# Side-chain variation in a minibinder directed at GrpE

GrpE is the bacterial nucleotide exchange factor for the chaperone DnaK. The site considered here is a surface of strands and adjoining loops, which a 70-residue minibinder meets with two helices. All structures and binding outcomes below are computed predictions, and none has been measured experimentally.

Target sequence: MSGKKTNKEKPDNLHQQEPAGNGQEKSEIKVKGKESQPEPTFKVSEQEEIEYLGQEKEEKDSVCAAPEAGEPSREELIQKLQAELESKNRELEQLKKAVEELKERFLRAAAELDNVRKRAERDKEEFFQYALSDLLRDILPIIDNFERALKSAQAETDGQTFREGVELIYRMLLNLIKKYGVRPIELHDNKFDPSLHQALASEESAEVSEPLVMEELQKGYLIHNRLLRPTMVKVIIPKKD

Starting binder: GGEELLYIDIAAKSILRTARENPNPPEGIRQLYLDIARKFLAEAKEFGPEPGRDPIEMAEEAIRILEAMQ

Structure prediction before any mutation:
Amino acid sequence: MSGKKTNKEKPDNLHQQEPAGNGQEKSEIKVKGKESQPEPTFKVSEQEEIEYLGQEKEEKDSVCAAPEAGEPSREELIQKLQAELESKNRELEQLKKAVEELKERFLRAAAELDNVRKRAERDKEEFFQYALSDLLRDILPIIDNFERALKSAQAETDGQTFREGVELIYRMLLNLIKKYGVRPIELHDNKFDPSLHQALASEESAEVSEPLVMEELQKGYLIHNRLLRPTMVKVIIPKKD
Amino acid sequence: GGEELLYIDIAAKSILRTARENPNPPEGIRQLYLDIARKFLAEAKEFGPEPGRDPIEMAEEAIRILEAMQ
């Protein structure tokens, strides 16, 4: 007999949130802000003079300007620039690495979010189907009793027995919806309340100064204190002279 | 406070739904809902004219629908 049970680890159900330090990546959106700043720099022709007349005829030597007291030699300046270039290249490589890591983390987080969304959607649909199935299963005995009552009515012509059977079935149905948190909306006064009532018919009367509920046309219901459907009412409205 | 805002939200939704689902109501019913929607719009604005408040938008849409039914 194979007694091997597969021990399946839970899927990665990672809470990725670190509520602190949420950086507000919105600031990166201001990267688009780099946007569009006007560039104040206009090419001034003066620049060209600075660029020289580089075809200078003085060969005296511009190569080696005698350094002032305290100035580094040409060799020292070259080494300093080379060291600076190397340092900048290292910074550039570090920044490139950081960008790549951030990109990978972003892509991984996006994929995980998508997987979580897909799983949640699947679980929700499965849960809804189970809940609906339970309700429909509880309805089947009520349908069976209706069929039994109709069959008995064909065999008997006694309207009182049929009505008593229908009242029993009606009570069964009320108990079923009550089991699922459904309750009728009760009319406690005759004020029209648009959050619980829907007016389908009206009459005018000079004896009222505000709209009042005259009659309940169809019962309304709540489910867990939320409106499942409004009570349909007939209202009396003030008559205009 | 918060209970009145919740009621106004629920009532505005009910009025808007009724206007959308009943495109040709009797004139007495149309006028009833129009009067109520205008009253609730005024009440919703009194509690705070915040942009994007659902009750104000729903009441305005319901009024637009009810006025257009002529």

Residues numbered up to 70 below belong to the binder, and higher numbers to GrpE. Initially, binder helix 1 lies along the target segment from Asp193 to Gln198, while helix 2 covers Phe192, Pro211 and the stretch from Ala199 to Ser202. Each trial mutates the running best, beginning with this design.

## Trial 1: I36Y

Ile36, in helix 2, rests against the target's Phe192. Introducing I36Y yields a large improvement in predicted binding, and the variant becomes the running best. Tyr36 keeps Phe192 and also reaches Pro194, probably because its broad ring covers more of this nonpolar patch. Elsewhere, Tyr7 gains packing against Asp193, and Ile10 leaves Ser195.

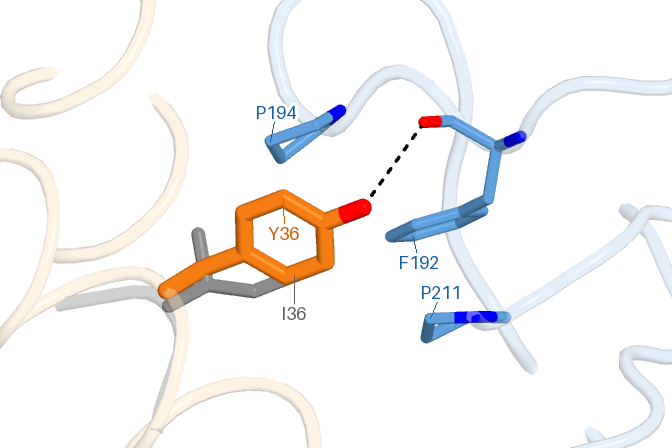
I36Y beside Phe192, Pro194 and Pro211, with the old side chain gray, the new one orange and target residues blue. Throughout, dashed lines are the polar contacts of just the one model drawn; only those that persist from model to model count as bonds in the text.

## Trial 2: T18A+Y36W

Thr18, in helix 1, contacts Gln198, while Tyr36 spans Phe192 and Pro194. The modelled interaction between GrpE and the T18A+Y36W variant suffers. Ala18 and Trp36 keep the same partners, so the contacts do not explain the decline.

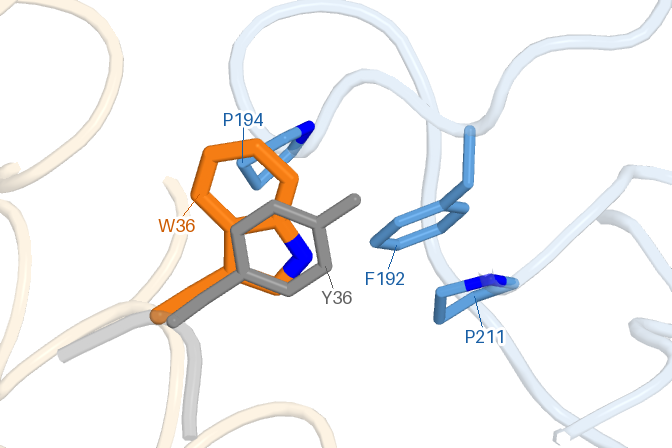
Y36W with target residues Phe192, Pro194 and Pro211.

## Trial 3: A11E+Y36W

The same replacement of Tyr36 now accompanies a mutation of Ala11, a helix 1 residue that grazes Ser195. With A11E+Y36W, the binder is predicted to rank far below the running best. No reliable bound arrangement emerges. Glutamate may be awkward so near the target, but its effect is not isolated.

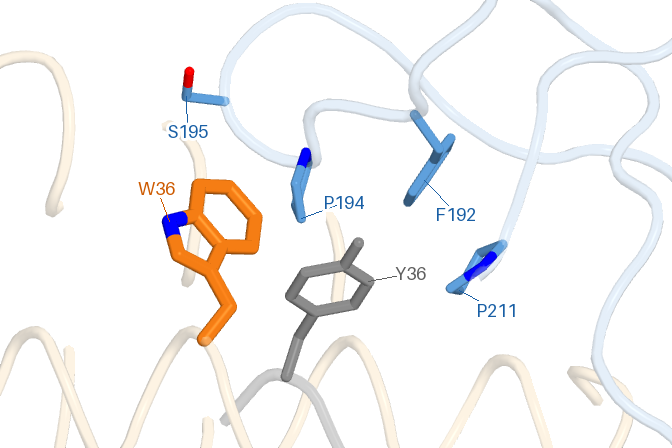
Y36W with target residues Phe192, Pro194, Ser195 and Pro211.

## Trial 4: Y36W

Here only the tyrosine lying on Phe192 and Pro194 changes. With Y36W, the computed association seems to deteriorate sharply, and the binder cannot be placed with confidence. Tryptophan alone thus suffices for a large loss. All three variants carrying it decline, suggesting that the larger indole fits this patch less well than tyrosine.

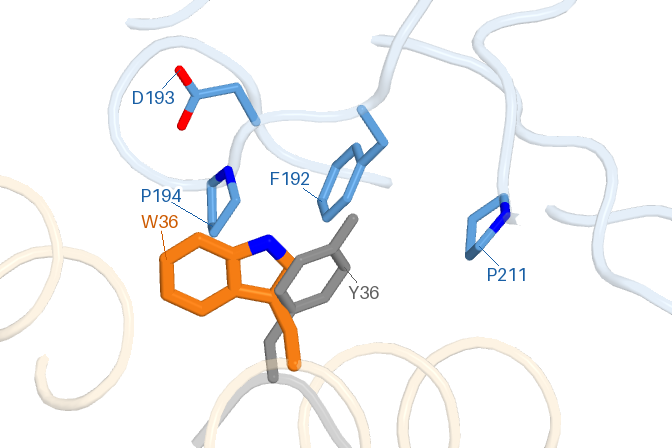
Y36W with target residues Phe192, Asp193, Pro194 and Pro211.

## Trial 5: I15V+Q31E

Ile15, in helix 1, leans on Pro194, whereas Gln31, in helix 2, has no consistent partner. Predicted affinity is roughly retained with I15V+Q31E, and the running best stands. Val15 only brushes Pro194, as Glu31 does Lys240. The looser proline contact seems tolerable, at least in this pairing.

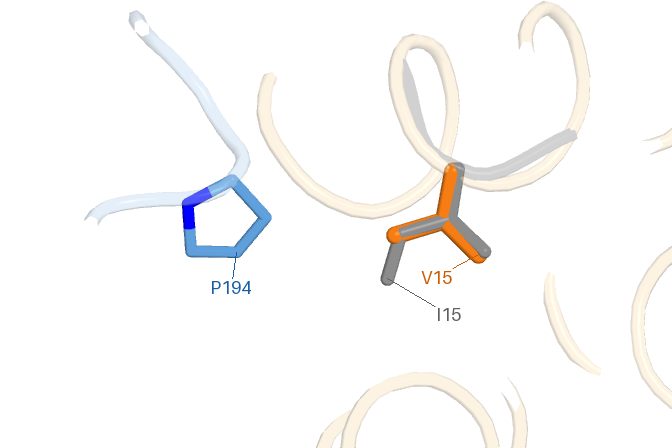
I15V near the target's Pro194, with the old binder superimposed on the new pose.

## Trial 6: I29Y+Y33L

In helix 2, Ile29 lies along Ala199 to Ser202, and Tyr33 touches Phe192 while hydrogen bonding to the Ala199 backbone. Placed in the running best, I29Y+Y33L seems highly unfavorable to predicted binding. The complex has no dependable geometry. Leucine cannot supply the tyrosine's hydrogen bond, and a ring at position 29 may crowd the target; either could be responsible.

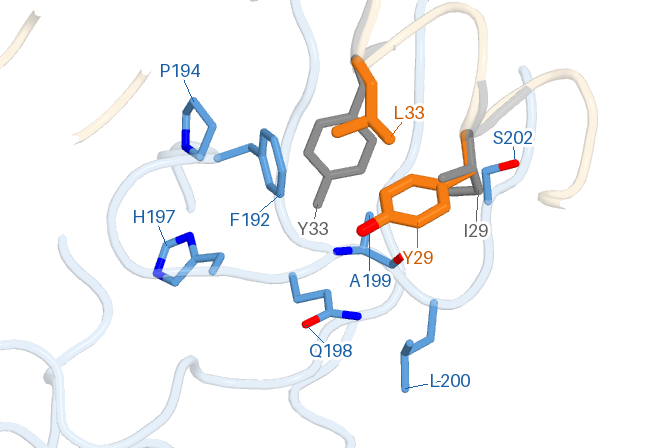
I29Y+Y33L overlaid on the earlier design's pose, with target residues including Phe192, Ala199, Leu200 and Ser202.

## Trial 7: S14N+T18I

In helix 1, Ser14 hydrogen bonds to the Pro194 backbone and Thr18 contacts Gln198. Introducing S14N+T18I improves predicted binding, and both mutations are carried forward. Asn14 bonds to the backbone of His197 as well as Pro194, Ile18 stays against Gln198, and Ile10 and Ala11 settle onto Ser195. The longer amide plausibly bridges the backbone better, and isoleucine may pack more fully, but their contributions cannot be separated.

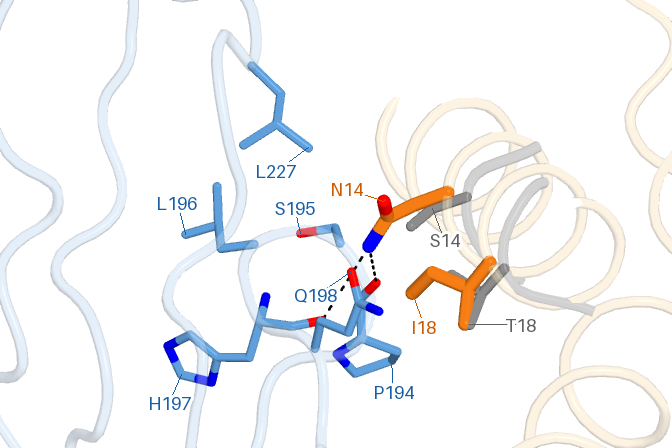
S14N+T18I with the target segment Pro194 to Gln198, and Leu227.

## Trial 8: R17M+I29N

Arg17, in helix 1, touches Pro230, and Ile29 covers Ala199, Leu200 and Ala201. The predicted interaction suffers greatly in the R17M+I29N variant. Met17 keeps Pro230, while Asn29 hydrogen bonds to Ser202 and the backbone of Ala199 and Leu200, but packs only against Ala199. These bonds may not repay the lost nonpolar contact and the cost of dehydrating an amide, although R17M could also contribute.

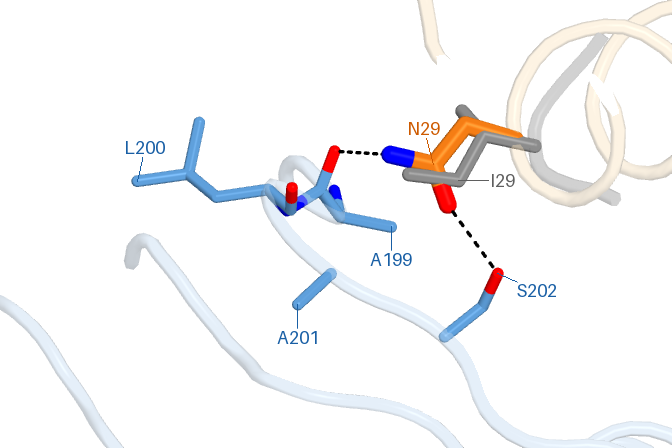
I29N with target residues Ala199, Leu200, Ala201 and Ser202.

## Trial 9: Y33W+F40W

Tyr33 engages Phe192 and the Ala199 backbone, and Phe40, further along helix 2, rests on Pro194. With Y33W+F40W, the binder is expected to rank far below the running best. Its placement is uncertain, leaving no new contacts to interpret. Excess bulk at either position, or loss of the Tyr33 hydroxyl, is a plausible cause.

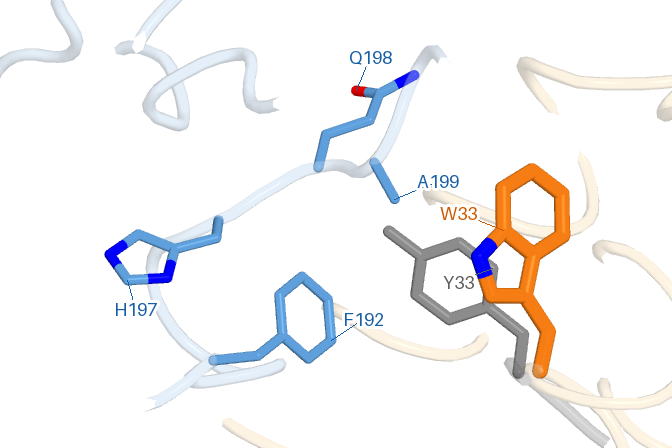
Y33W overlaid on the earlier design's pose, with target residues Phe192, His197, Gln198 and Ala199.

## Trial 10: Q31W

Gln31 makes only glancing contact with Lys240 in the running best. With Q31W, the modelled association seems to deteriorate. Trp31 reaches Pro211, Ile237, Pro238 and Lys240, and Leu32 gains Val235. However, Tyr7 loses its hydrogen bond to Asp193 and its packing against Ser195, and Asn14 loses its bond to His197. Accommodating the indole may pull helix 1 out of position.

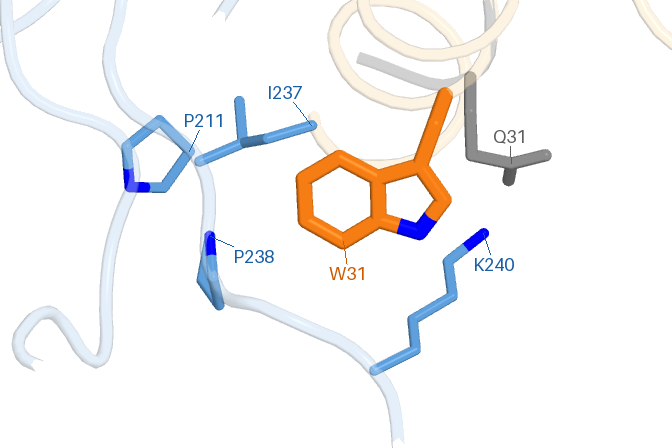
Q31W with target residues Pro211, Ile237, Pro238 and Lys240.

## Trial 11: G1S+F40Y

Gly1, at the amino terminus, has no lasting target contact, while Phe40 sits on Pro194. Computed affinity is about the same with G1S+F40Y, and neither mutation is kept. Ser1 remains unengaged and Tyr40 preserves the proline contact, presumably through the ring it shares with phenylalanine.

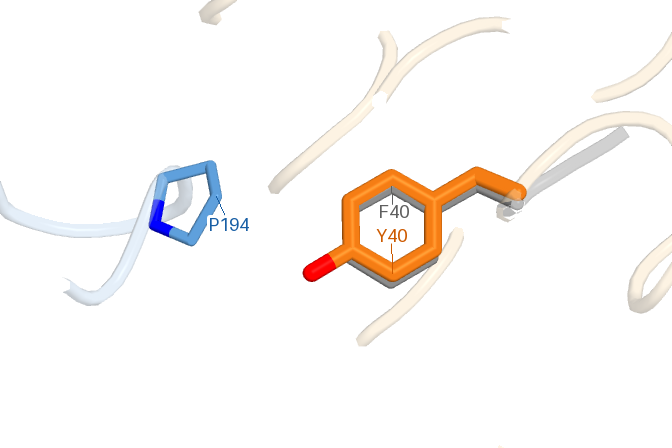
F40Y beside the target's Pro194.

## Trial 12: I10K+P25M

Ile10, in helix 1, contacts Ser195, and the loop residue Pro25 has no regular target partner. I10K+P25M appears favorable to predicted binding, and this variant becomes the running best. Lys10 hydrogen bonds to the Asn225 backbone, and Asn14 gains packing against Ser195. Lysine's reach offers a possible explanation, yet Met25, though not engaging GrpE, could act through the loop's conformation.

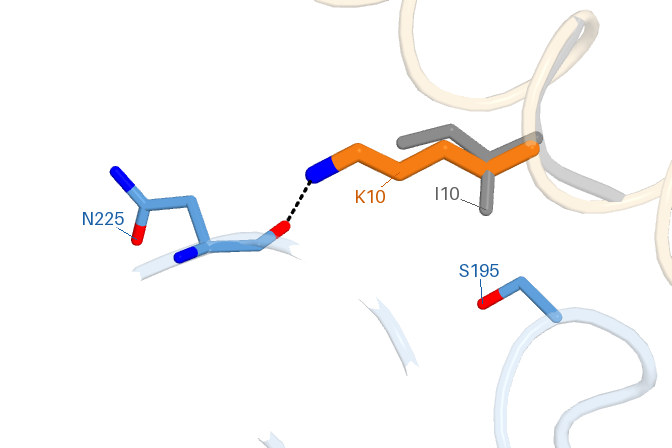
I10K with target residues Ser195 and Asn225.

## Trial 13: R17Q

Arg17 now hydrogen bonds to Gln198 besides touching Pro230. The predicted interaction is essentially unaffected by R17Q, which is not adopted. Gln17 holds no persistent contact, suggesting that the arginine's interactions add little net stability.

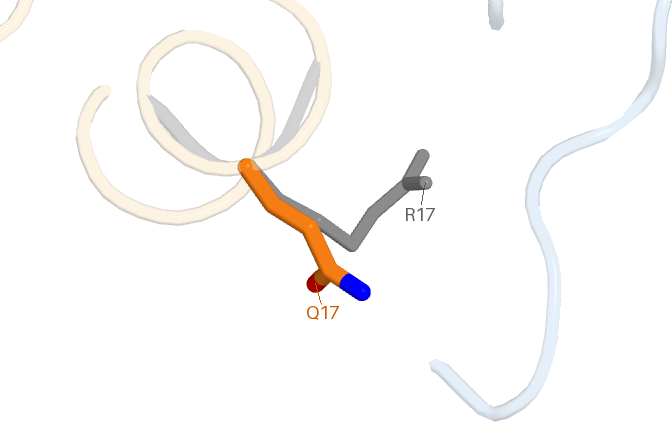
R17Q with the old binder superimposed on the new pose and no target residue near enough to draw.

## Trial 14: F40Y

Phe40, still against Pro194, is mutated alone. With F40Y, the binder is predicted to rank alongside the running best, which keeps phenylalanine. Tyr40 meets the same proline, so the added hydroxyl seems to matter little.

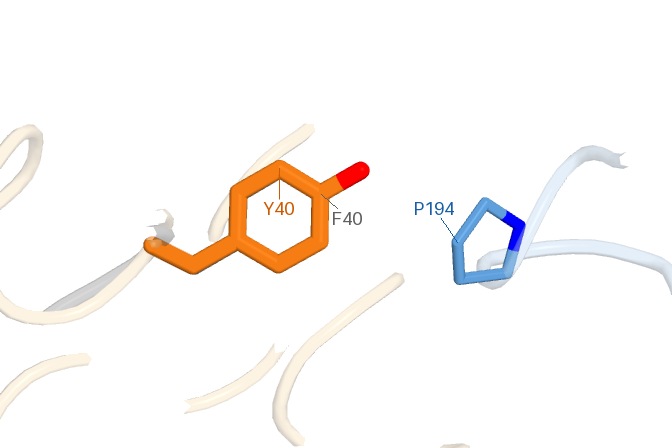
F40Y with the target's Pro194.

## Trial 15: E4R+Q31R

Glu4, in helix 1, has no stable target partner, and Gln31 skims Lys240. With E4R+Q31R, the computed association seems to hold, and the running best is unchanged. Arg4 stays unengaged, while Arg31 forms a salt bridge with Glu204 and Lys10 loses its bond to Asn225. The gain and loss may offset each other.

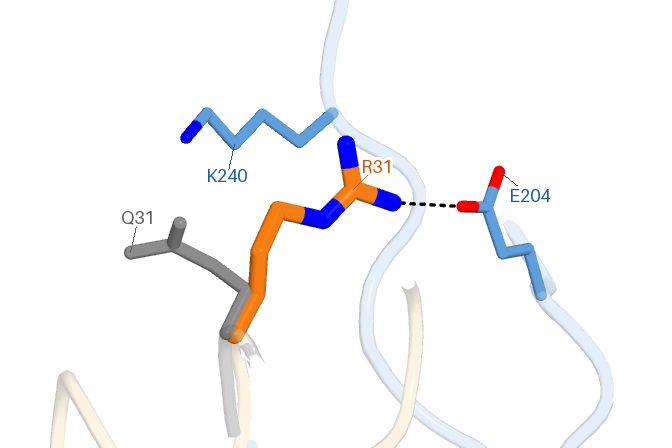
Q31R with target residues Glu204 and Lys240.

## I36Y+S14N+T18I+I10K+P25M and the preferences of the site

The best design overall comes from trial 12 and ranks far above the starting binder in predicted binding, with a confidently modelled interface.

Final binder: GGEELLYIDKAAKNILRIARENPNMPEGIRQLYLDYARKFLAEAKEFGPEPGRDPIEMAEEAIRILEAMQ

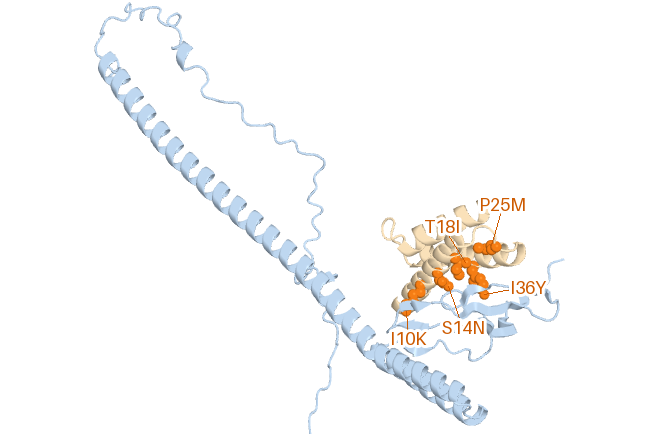
The final complex, with GrpE pale blue, the binder pale orange and side chains that differ from the start as orange spheres.

On helix 2, the predictions favor a closely fitted nonpolar face against the target's Phe192, Pro194 and Pro211. Tyrosine at position 36 has the clearest support. Around it, they favor keeping aliphatic Ile29 along Ala199 to Ala201, Tyr33 with its backbone hydrogen bond, and phenylalanine or tyrosine at position 40. Leu32 completes this face but is never varied.

On helix 1, they favor polar side chains that reach the target backbone, namely Asn14 and Lys10, with Ile18 against Gln198, although each is supported only by paired mutations. Tyr7 bonds to Asp193, and small Ala11 fits against Ser195, while position 17 tolerates glutamine.

The predictions argue against tryptophan at positions 31 and 36 and, less directly, against glutamate at 11 or replacing Ile29 or Tyr33. Additional contacts at the edge of the site bring no predicted benefit here when helix 1 loses hydrogen bonds in exchange.